Side-chain requirements of a minibinder against a DUF4268 domain-containing protein

Target, a DUF4268 domain-containing protein from Gammaproteobacteria: MPLSQTTDKITIATGRSLQSWFDFLTAHQAGNLNHQQIAALLKSQPGVSDWWAQSLTVKFEQHLGKRQPGQDCSGQFKLSVNKTLSGKLDEALTLWLQAVAGIQSFNQVQLKTQPRVSQTEKWRYWRCELADGSRLALHIQQKATDKVALSLQHEQLTTAEELEQWRSFWKTALPLLLSQAGVK

Starting binder, 66 residues: SEEEVMERILPQLDELIARGIVRQEPFFGRFLDADGRPDEAAVRRYFKDEEDLEDFAEFLEYHLSQ

The two are predicted to dock like this:
């Protein structure tokens, strides 16, 4: 029976192990195909659902790129730090904009671009780029009548050491910025 | 927890919509409401446990890194 706990889910769902799928894709020269073409090839096979075709495509592309956990396909790192506040989407956005008003650097790294705000009905977004090539995004979602969730995401970091330094910075700085802005 | 994973998934879906990526991938349409916005209930119905939700969140992160 199964000899690997990490591959049992894929084998049960698709009838073949992950390595067997990689061998299949390699034999079809799928390394030369784009994402949609790989997914279509997999979907053509017996027992492969829409989800598993997509999931296996991503796993194959990651295998080719040799990405570490937490890395994107370019080898870069990202983190998130979350906070929940009372209130509404626009109040939370206003609070954040006040918290970062006039700030020219985070953790001694200068802003490269002026922050941009965008929104949908359910979401508020704030984004900027930093001089080191990394990117910041704050996502705000209404979770309940008087509760919003803030997710600060820091992307395109280059090393795991840099990631951990930034994680430590944001764990302290995010709540502090929000607290200071709330005292007006 | 499943709630923490969902808090990552929904903004990721919204970002993919904003970038126009969802239009290119019919698979994502099952996770949108009638207004074309992320549908939390649809995601929870499709991915029934935390492990599947984590896999989906990583899948979404991959697409956002393109």
């Amino acid at each position: 029976m199964p000899l690997s706990q990490t591959t049992d889910k894929i084998t049960i769902a698709t009838g073949r192990s992950l390595q067997s799928w990689f061998d299949f894709l390699t034999a079809h020269q799928a390394g030369n195909l784009n994402h949609q073409q790989i997914a279509a090839l997999l979907k053509s096979q017996p027992g492969v659902s829409d989800w598993w075709a997509q999931s296996l495509t991503v796993k194959f592309e990651q295998h080719l790129g040799k990405r570490q956990p937490g890395q994107d396909c370019s080898g870069q790192f990202k983190l998130s730090v979350n906070k929940t506040l009372s209130g509404k989407l626009d109040e939370a956005l206003t609070l954040w904009l006040q918290a970062v008003a006039g700030i020219q650097s985070f953790n001694q790294v200068q802003l490269k671009t002026q922050p941009r705000v965008s929104q949908t009905e359910k979401w508020r977004y704030w984004r900027c780029e930093l001089a080191d090539g990394s990117r910041l995004a704050l996502h705000i979602q209404q979770k309940a009548t008087d509760k919003v969730a803030l997710s600060l995401q820091h992307e395109q970091l280059t090393t795991a050491e840099e990631l951990e330094q930034w994680r430590s910075f944001w764990k302290t700085a995010l709540p502090l910025l929000l607290s200071q802005a709330g005292v007006k | 927890s499943e709630e923490e994973v969902m808090e990552r998934i929904l903004p990721q879906l919204d970002e993919l919509i904003a970038r126009g990526i969802v239009r290119q991938e019919p698979f994502f349409g099952r996770f949108l409401d009638a207004d074309g916005r992320p549908d939390e209930a649809a995601v929870r119905r499709y991915f029934k446990d935390e492990e599947d939700l984590e896999d989906f969140a990583e899948f979404l992160e991959y697409h956002l890194s393109q």

The site centres on a target helix bearing D50, W51, Q54 and V58. Binder residues F27, Y46, F47, F56 and F59 gather around target W51, while binder Y62 and H63 meet target V58 and H35, respectively. Salt bridges join binder R30 to target D50, and binder D52 and D55 to target K9. The binder's first helix lies against target strands carrying W123 and Y125.

All structures and effects on binding described here come from computation, not experiment. Each round makes swaps in the parent, the best design so far. Residues belong to the binder unless assigned to the target.

1. E25T+F27Y+H63T brings a predicted decline in affinity from the parent. Beforehand, loop residue E25 hydrogen-bonds to target Q54, F27 in helix 2 rests against target D50, W51 and Q54, and H63 in helix 4 meets target H35. The variant cannot be placed reliably, so the contacts implicate no single swap.

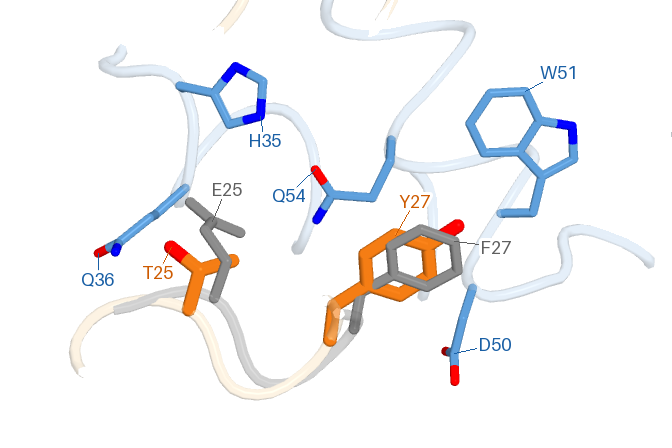
F27Y and E25T, overlaid on the parent's pose near target Q36, W51 and Q54, with old side chains gray, new ones orange and target residues blue. In every panel, a dashed line is a polar contact in that particular model; the text goes by what most predictions agree on, which may be fewer bonds.

2. H63F is predicted to enhance affinity. Phenylalanine keeps the contact with target H35, while the binder shifts and E25 trades its hydrogen bond to target Q54 for packing against target Q36. A larger, less polar ring may be more favorable to bury here. This variant becomes the parent.

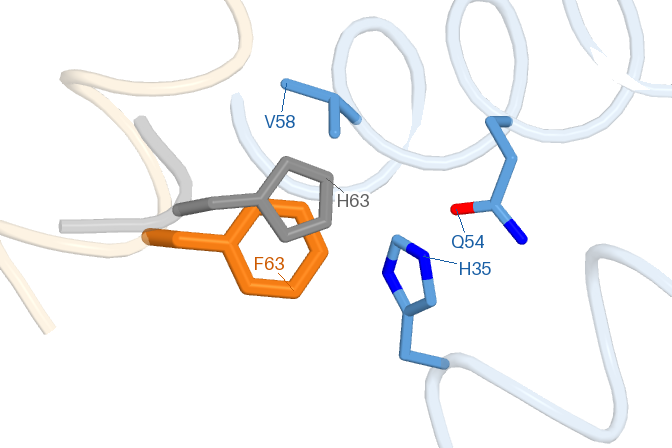
H63F beside target H35, Q54 and V58.

3. E40V+F63L reads as a large loss in computed affinity. E40, in helix 3, has no stable target contact, whereas F63 lies against target H35. No dependable binding arrangement emerges afterwards. Losing the flat ring is a plausible cause, although valine may also destabilize helix 3.

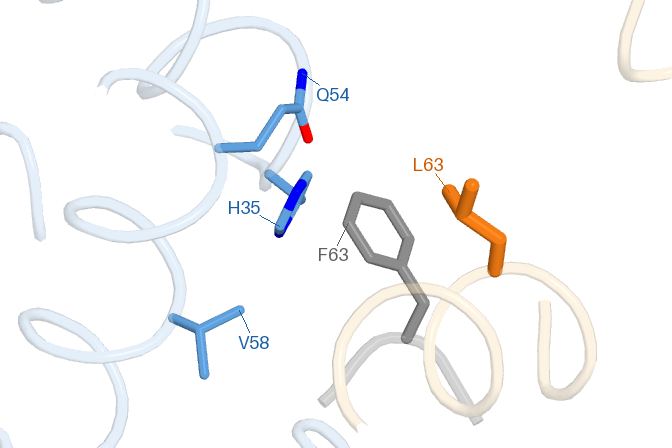
F63L with target H35, Q54 and V58.

4. The E3F+P11I+Y62R binder is expected to grip the target far less tightly. In the parent's first helix, E3 lacks a steady partner, while P11 touches target Y125 and forms a backbone hydrogen bond with target R127. Y62, in helix 4, covers target V58, E61 and Q62 and hydrogen-bonds to that glutamate. Arginine may replace this ring poorly, but the variant's position is uncertain and the swaps are confounded.

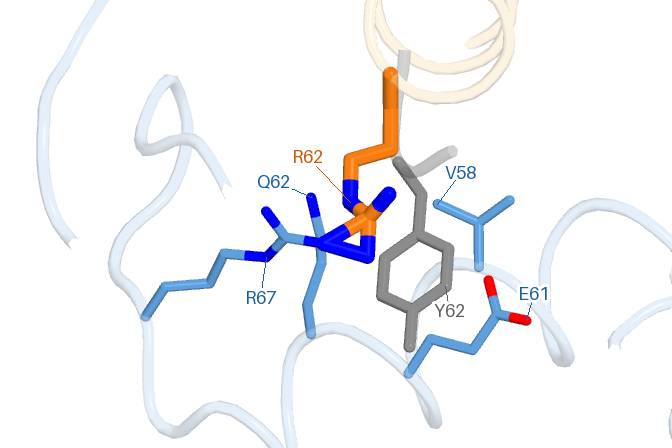
Y62R near target V58, E61, Q62 and R67.

5. Introduced into helix 4, L64H compromises modelled affinity. Leucine only grazes target R135 and Q156, whereas histidine hydrogen-bonds to target E155. As the binder moves, E51 pairs with target K9, and E25 leaves target Q36 to hydrogen-bond to target Q54. These added polar contacts do not explain the decline.

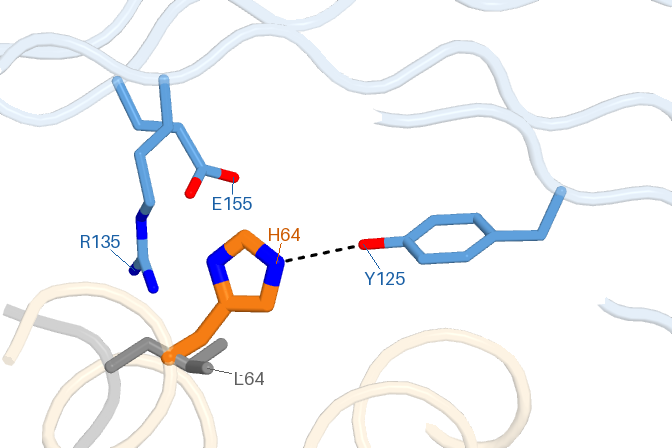
L64H among target Y125, R135 and E155.

6. With D14L+E61D, predicted affinity falls far below the parent's. D14, in helix 1, hydrogen-bonds to target S118 and forms a salt bridge with target R127; leucine can do neither and merely brushes target W123 and Y125. Position 61, previously unengaged, gains a salt bridge to target K78 in a shifted complex. That new pairing apparently fails to compensate, though neither swap is tested alone.

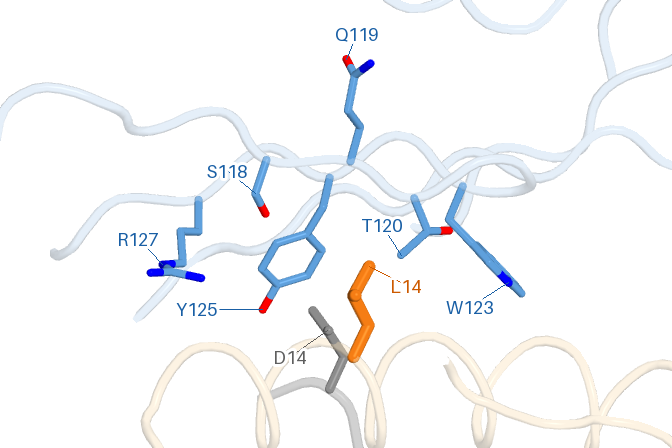
D14L near target S118, W123, Y125 and R127.

7. D14E+I17V+Q24Y seems to diminish computed affinity. Glutamate preserves the charge at 14 but loses target S118 and R127. Position 17 stays unengaged, and loop position 24 keeps its backbone hydrogen bond to target Q36. The binder also shifts, breaking the hydrogen bond between Y62 and target E61 while F59 gains target S55. The lost polar contacts may outweigh the gains.

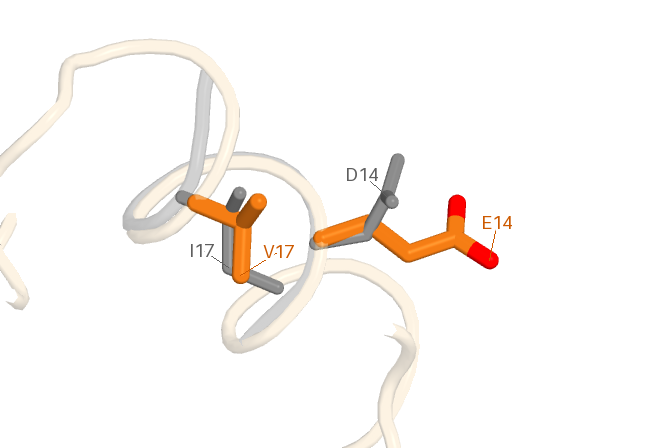
D14E and I17V, with the old binder overlaid on the new pose and no target residue near enough to draw.

8. For E25L+E51D, the prediction is a gain in affinity. Leucine extends the loop's packing from target Q36 to target H35 as well. In helix 4, aspartate turns a glancing contact with target K9 into a salt bridge, and the repositioned F63 reaches target V58. Both nonpolar burial and charge pairing may contribute, and both swaps carry forward.

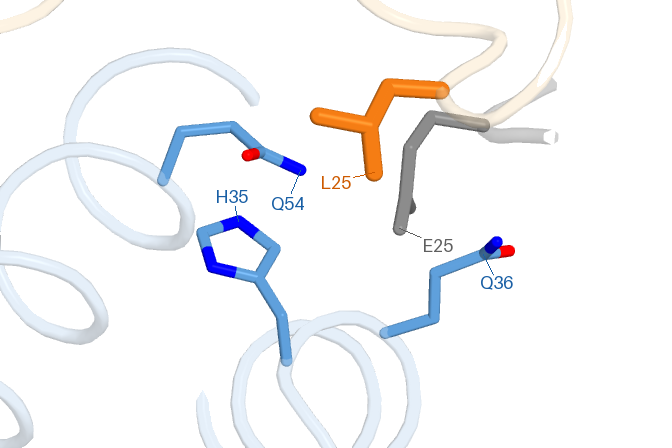
E25L beside target H35, Q36 and Q54.

9. The L10M binder is modelled to hold the target about as tightly as the parent. Leucine in helix 1 leans on target K143, whereas the more flexible methionine finds no lasting partner. That contact therefore appears dispensable. The parent retains L10.

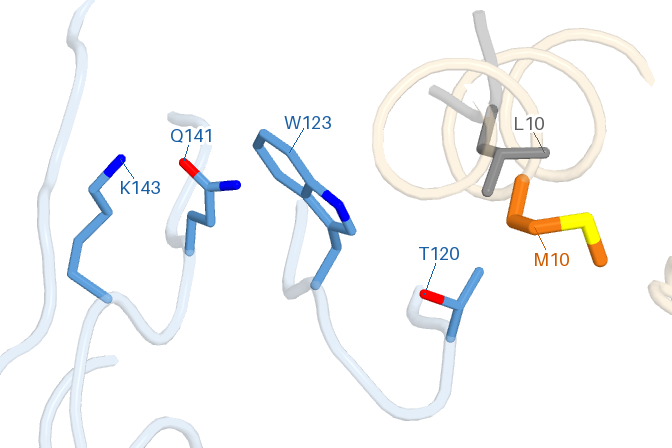
L10M with target T120, W123, Q141 and K143.

10. Introducing D52L+D55T+F59V severely compromises predicted affinity. All three sit in helix 4, where the aspartates pair with target K9 and F59 spans target W51, Q54 and V58. The variant has no trustworthy placement. Removing the charges while shrinking a central side chain probably undermines both electrostatic attraction and fit.

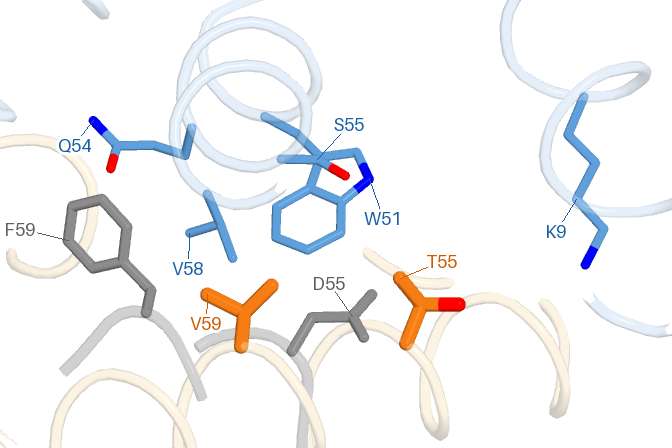
F59V and D55T near target K9, W51, Q54 and V58.

11. L10E+Q24F+F59V registers a steep decline in computed affinity. Valine still reaches target W51 and V58 but loses target Q54. F24 lacks the backbone hydrogen bond to target Q36, and E10 only skims target K143. Elsewhere, R30 and Y62 lose packing against target D50 and Q62, respectively, and Y46 loses its hydrogen bond to the backbone of target W51. The short valine may underfill the centre of the interface.

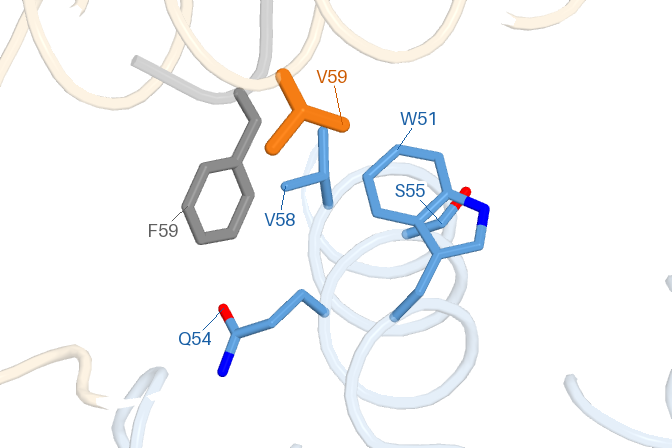
F59V opposite target W51, Q54, S55 and V58.

12. Q24F+P38V+F59V is predicted to diminish affinity greatly. Loop position 38 has no steady target contact before or after. V59 again loses target Q54, F24 again forfeits the bond to target Q36, and R30 no longer rests on target D50. The repetition points toward the shared Q24F+F59V pair without separating its members.

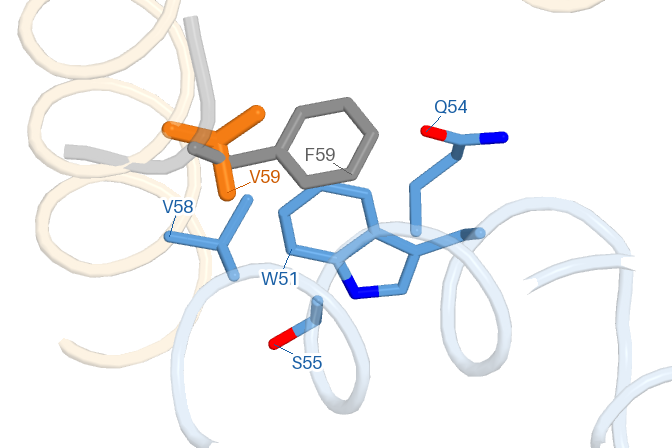
F59V and the neighboring target residues W51, Q54, S55 and V58.

13. L64Y reads as a loss in modelled affinity. Leucine makes marginal contact with target K78, and tyrosine makes no stable contact. In the shifted complex, D14 pairs with target R127, but R30 loses its packing against target D50 and Y46 its hydrogen bond to target W51. As with histidine, a ring here may act indirectly by reseating the binder.

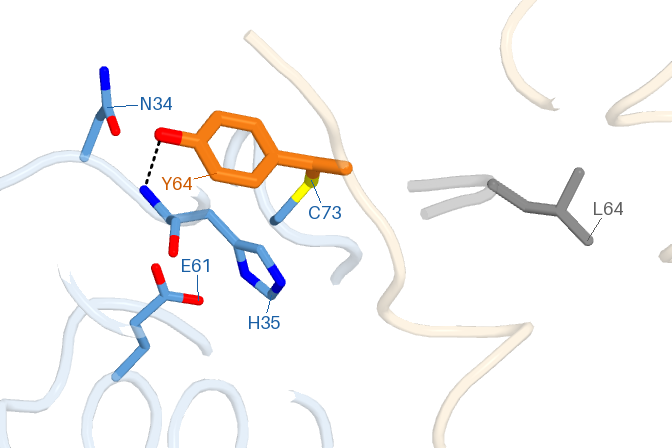
L64Y near target N34, H35, E61 and C73, with the old binder overlaid on the new pose.

14. The D51W+Y62A form is expected to bind far less tightly. Tryptophan removes a charge paired with target K9, and alanine removes the ring and hydroxyl that engage target V58, E61 and Q62. No reliable complex results. With round 4, this suggests that Y62 matters, although it never changes alone.

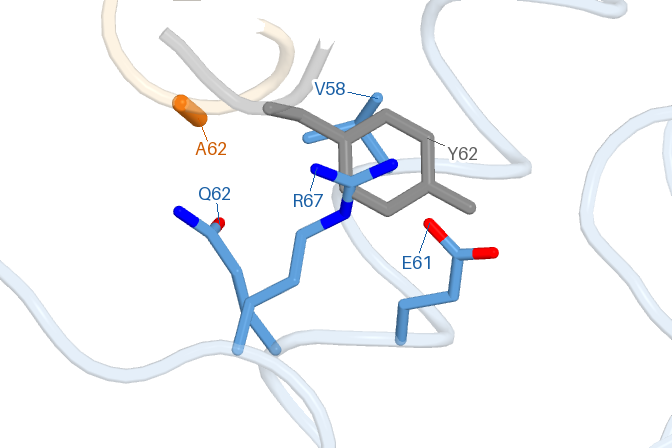
Y62A beside target V58, E61, Q62 and R67.

15. Introduced together, R23E+Q24S+F27Y improve predicted affinity, and all three are kept. Loop position 23 remains without a steady partner, S24 gives up the backbone hydrogen bond to target Q36, and Y27 preserves phenylalanine's packing against target D50, W51 and Q54. Y46 disengages from target W51 as the binder shifts. These contacts leave the gain unexplained, but F27Y, also present in round 1, is evidently acceptable in this setting.

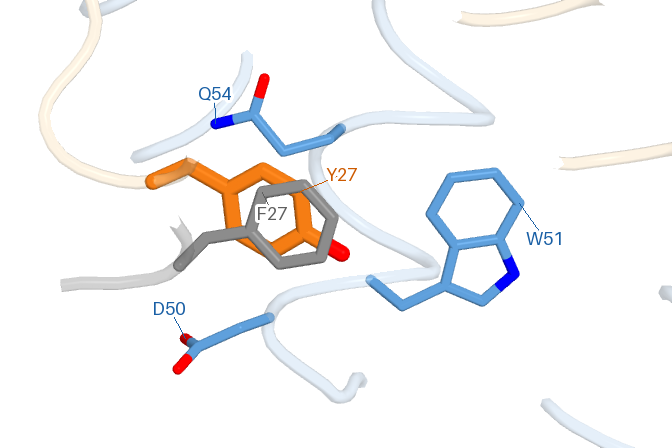
F27Y against target D50, W51 and Q54.

16. D14L+F56E+Q66I produces a sharp predicted drop from the parent's affinity. D14 now only brushes target T120, W123 and Y125, and terminal Q66 scarcely reaches target R67, whereas F56 in helix 4 presses against target W51. The variant cannot be positioned with confidence. A carboxylate would suit that nonpolar contact poorly, though D14L also accompanies the loss in round 6.

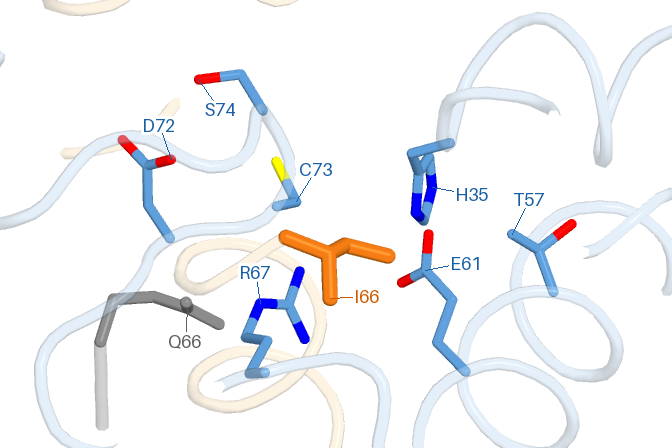
Q66I, overlaid on the parent's pose near target E61, R67, D72 and C73.

The best design comes from round 15 and carries R23E+Q24S+E25L+F27Y+E51D+H63F. Its interface is confidently modelled, and its predicted binding is far better than that of the starting binder.

Final sequence: SEEEVMERILPQLDELIARGIVESLPYFGRFLDADGRPDEAAVRRYFKDEDDLEDFAEFLEYFLSQ

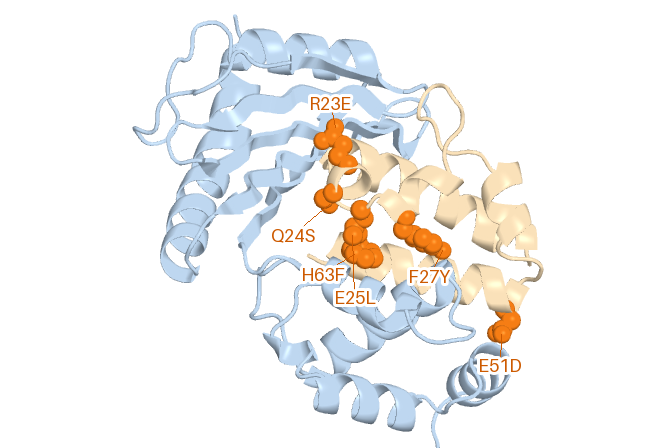
The final complex, with the target pale blue, the binder pale orange and side chains that differ from the start as orange spheres.

The predictions favor an aromatic face against the target's central helix: Y27, F47, F56 and F59 around target W51, Y62 over target V58 with a hydrogen bond to target E61, and F63 against target H35 and V58. Only H63F is isolated as a gain; the other preferences are inferred from contacts and combined swaps. Around this core, the favored design places nonpolar L25 against target Q36, positive R30 against target D50, and aspartates at 51, 52 and 55 around target K9.

The predictions disfavor combinations that replace the rings at 56, 59, 62 or 63 with smaller or charged side chains, remove the acids facing target K9, or alter D14. They also favor leaving leucine at 64, where histidine and tyrosine each lower computed affinity even as new polar contacts form.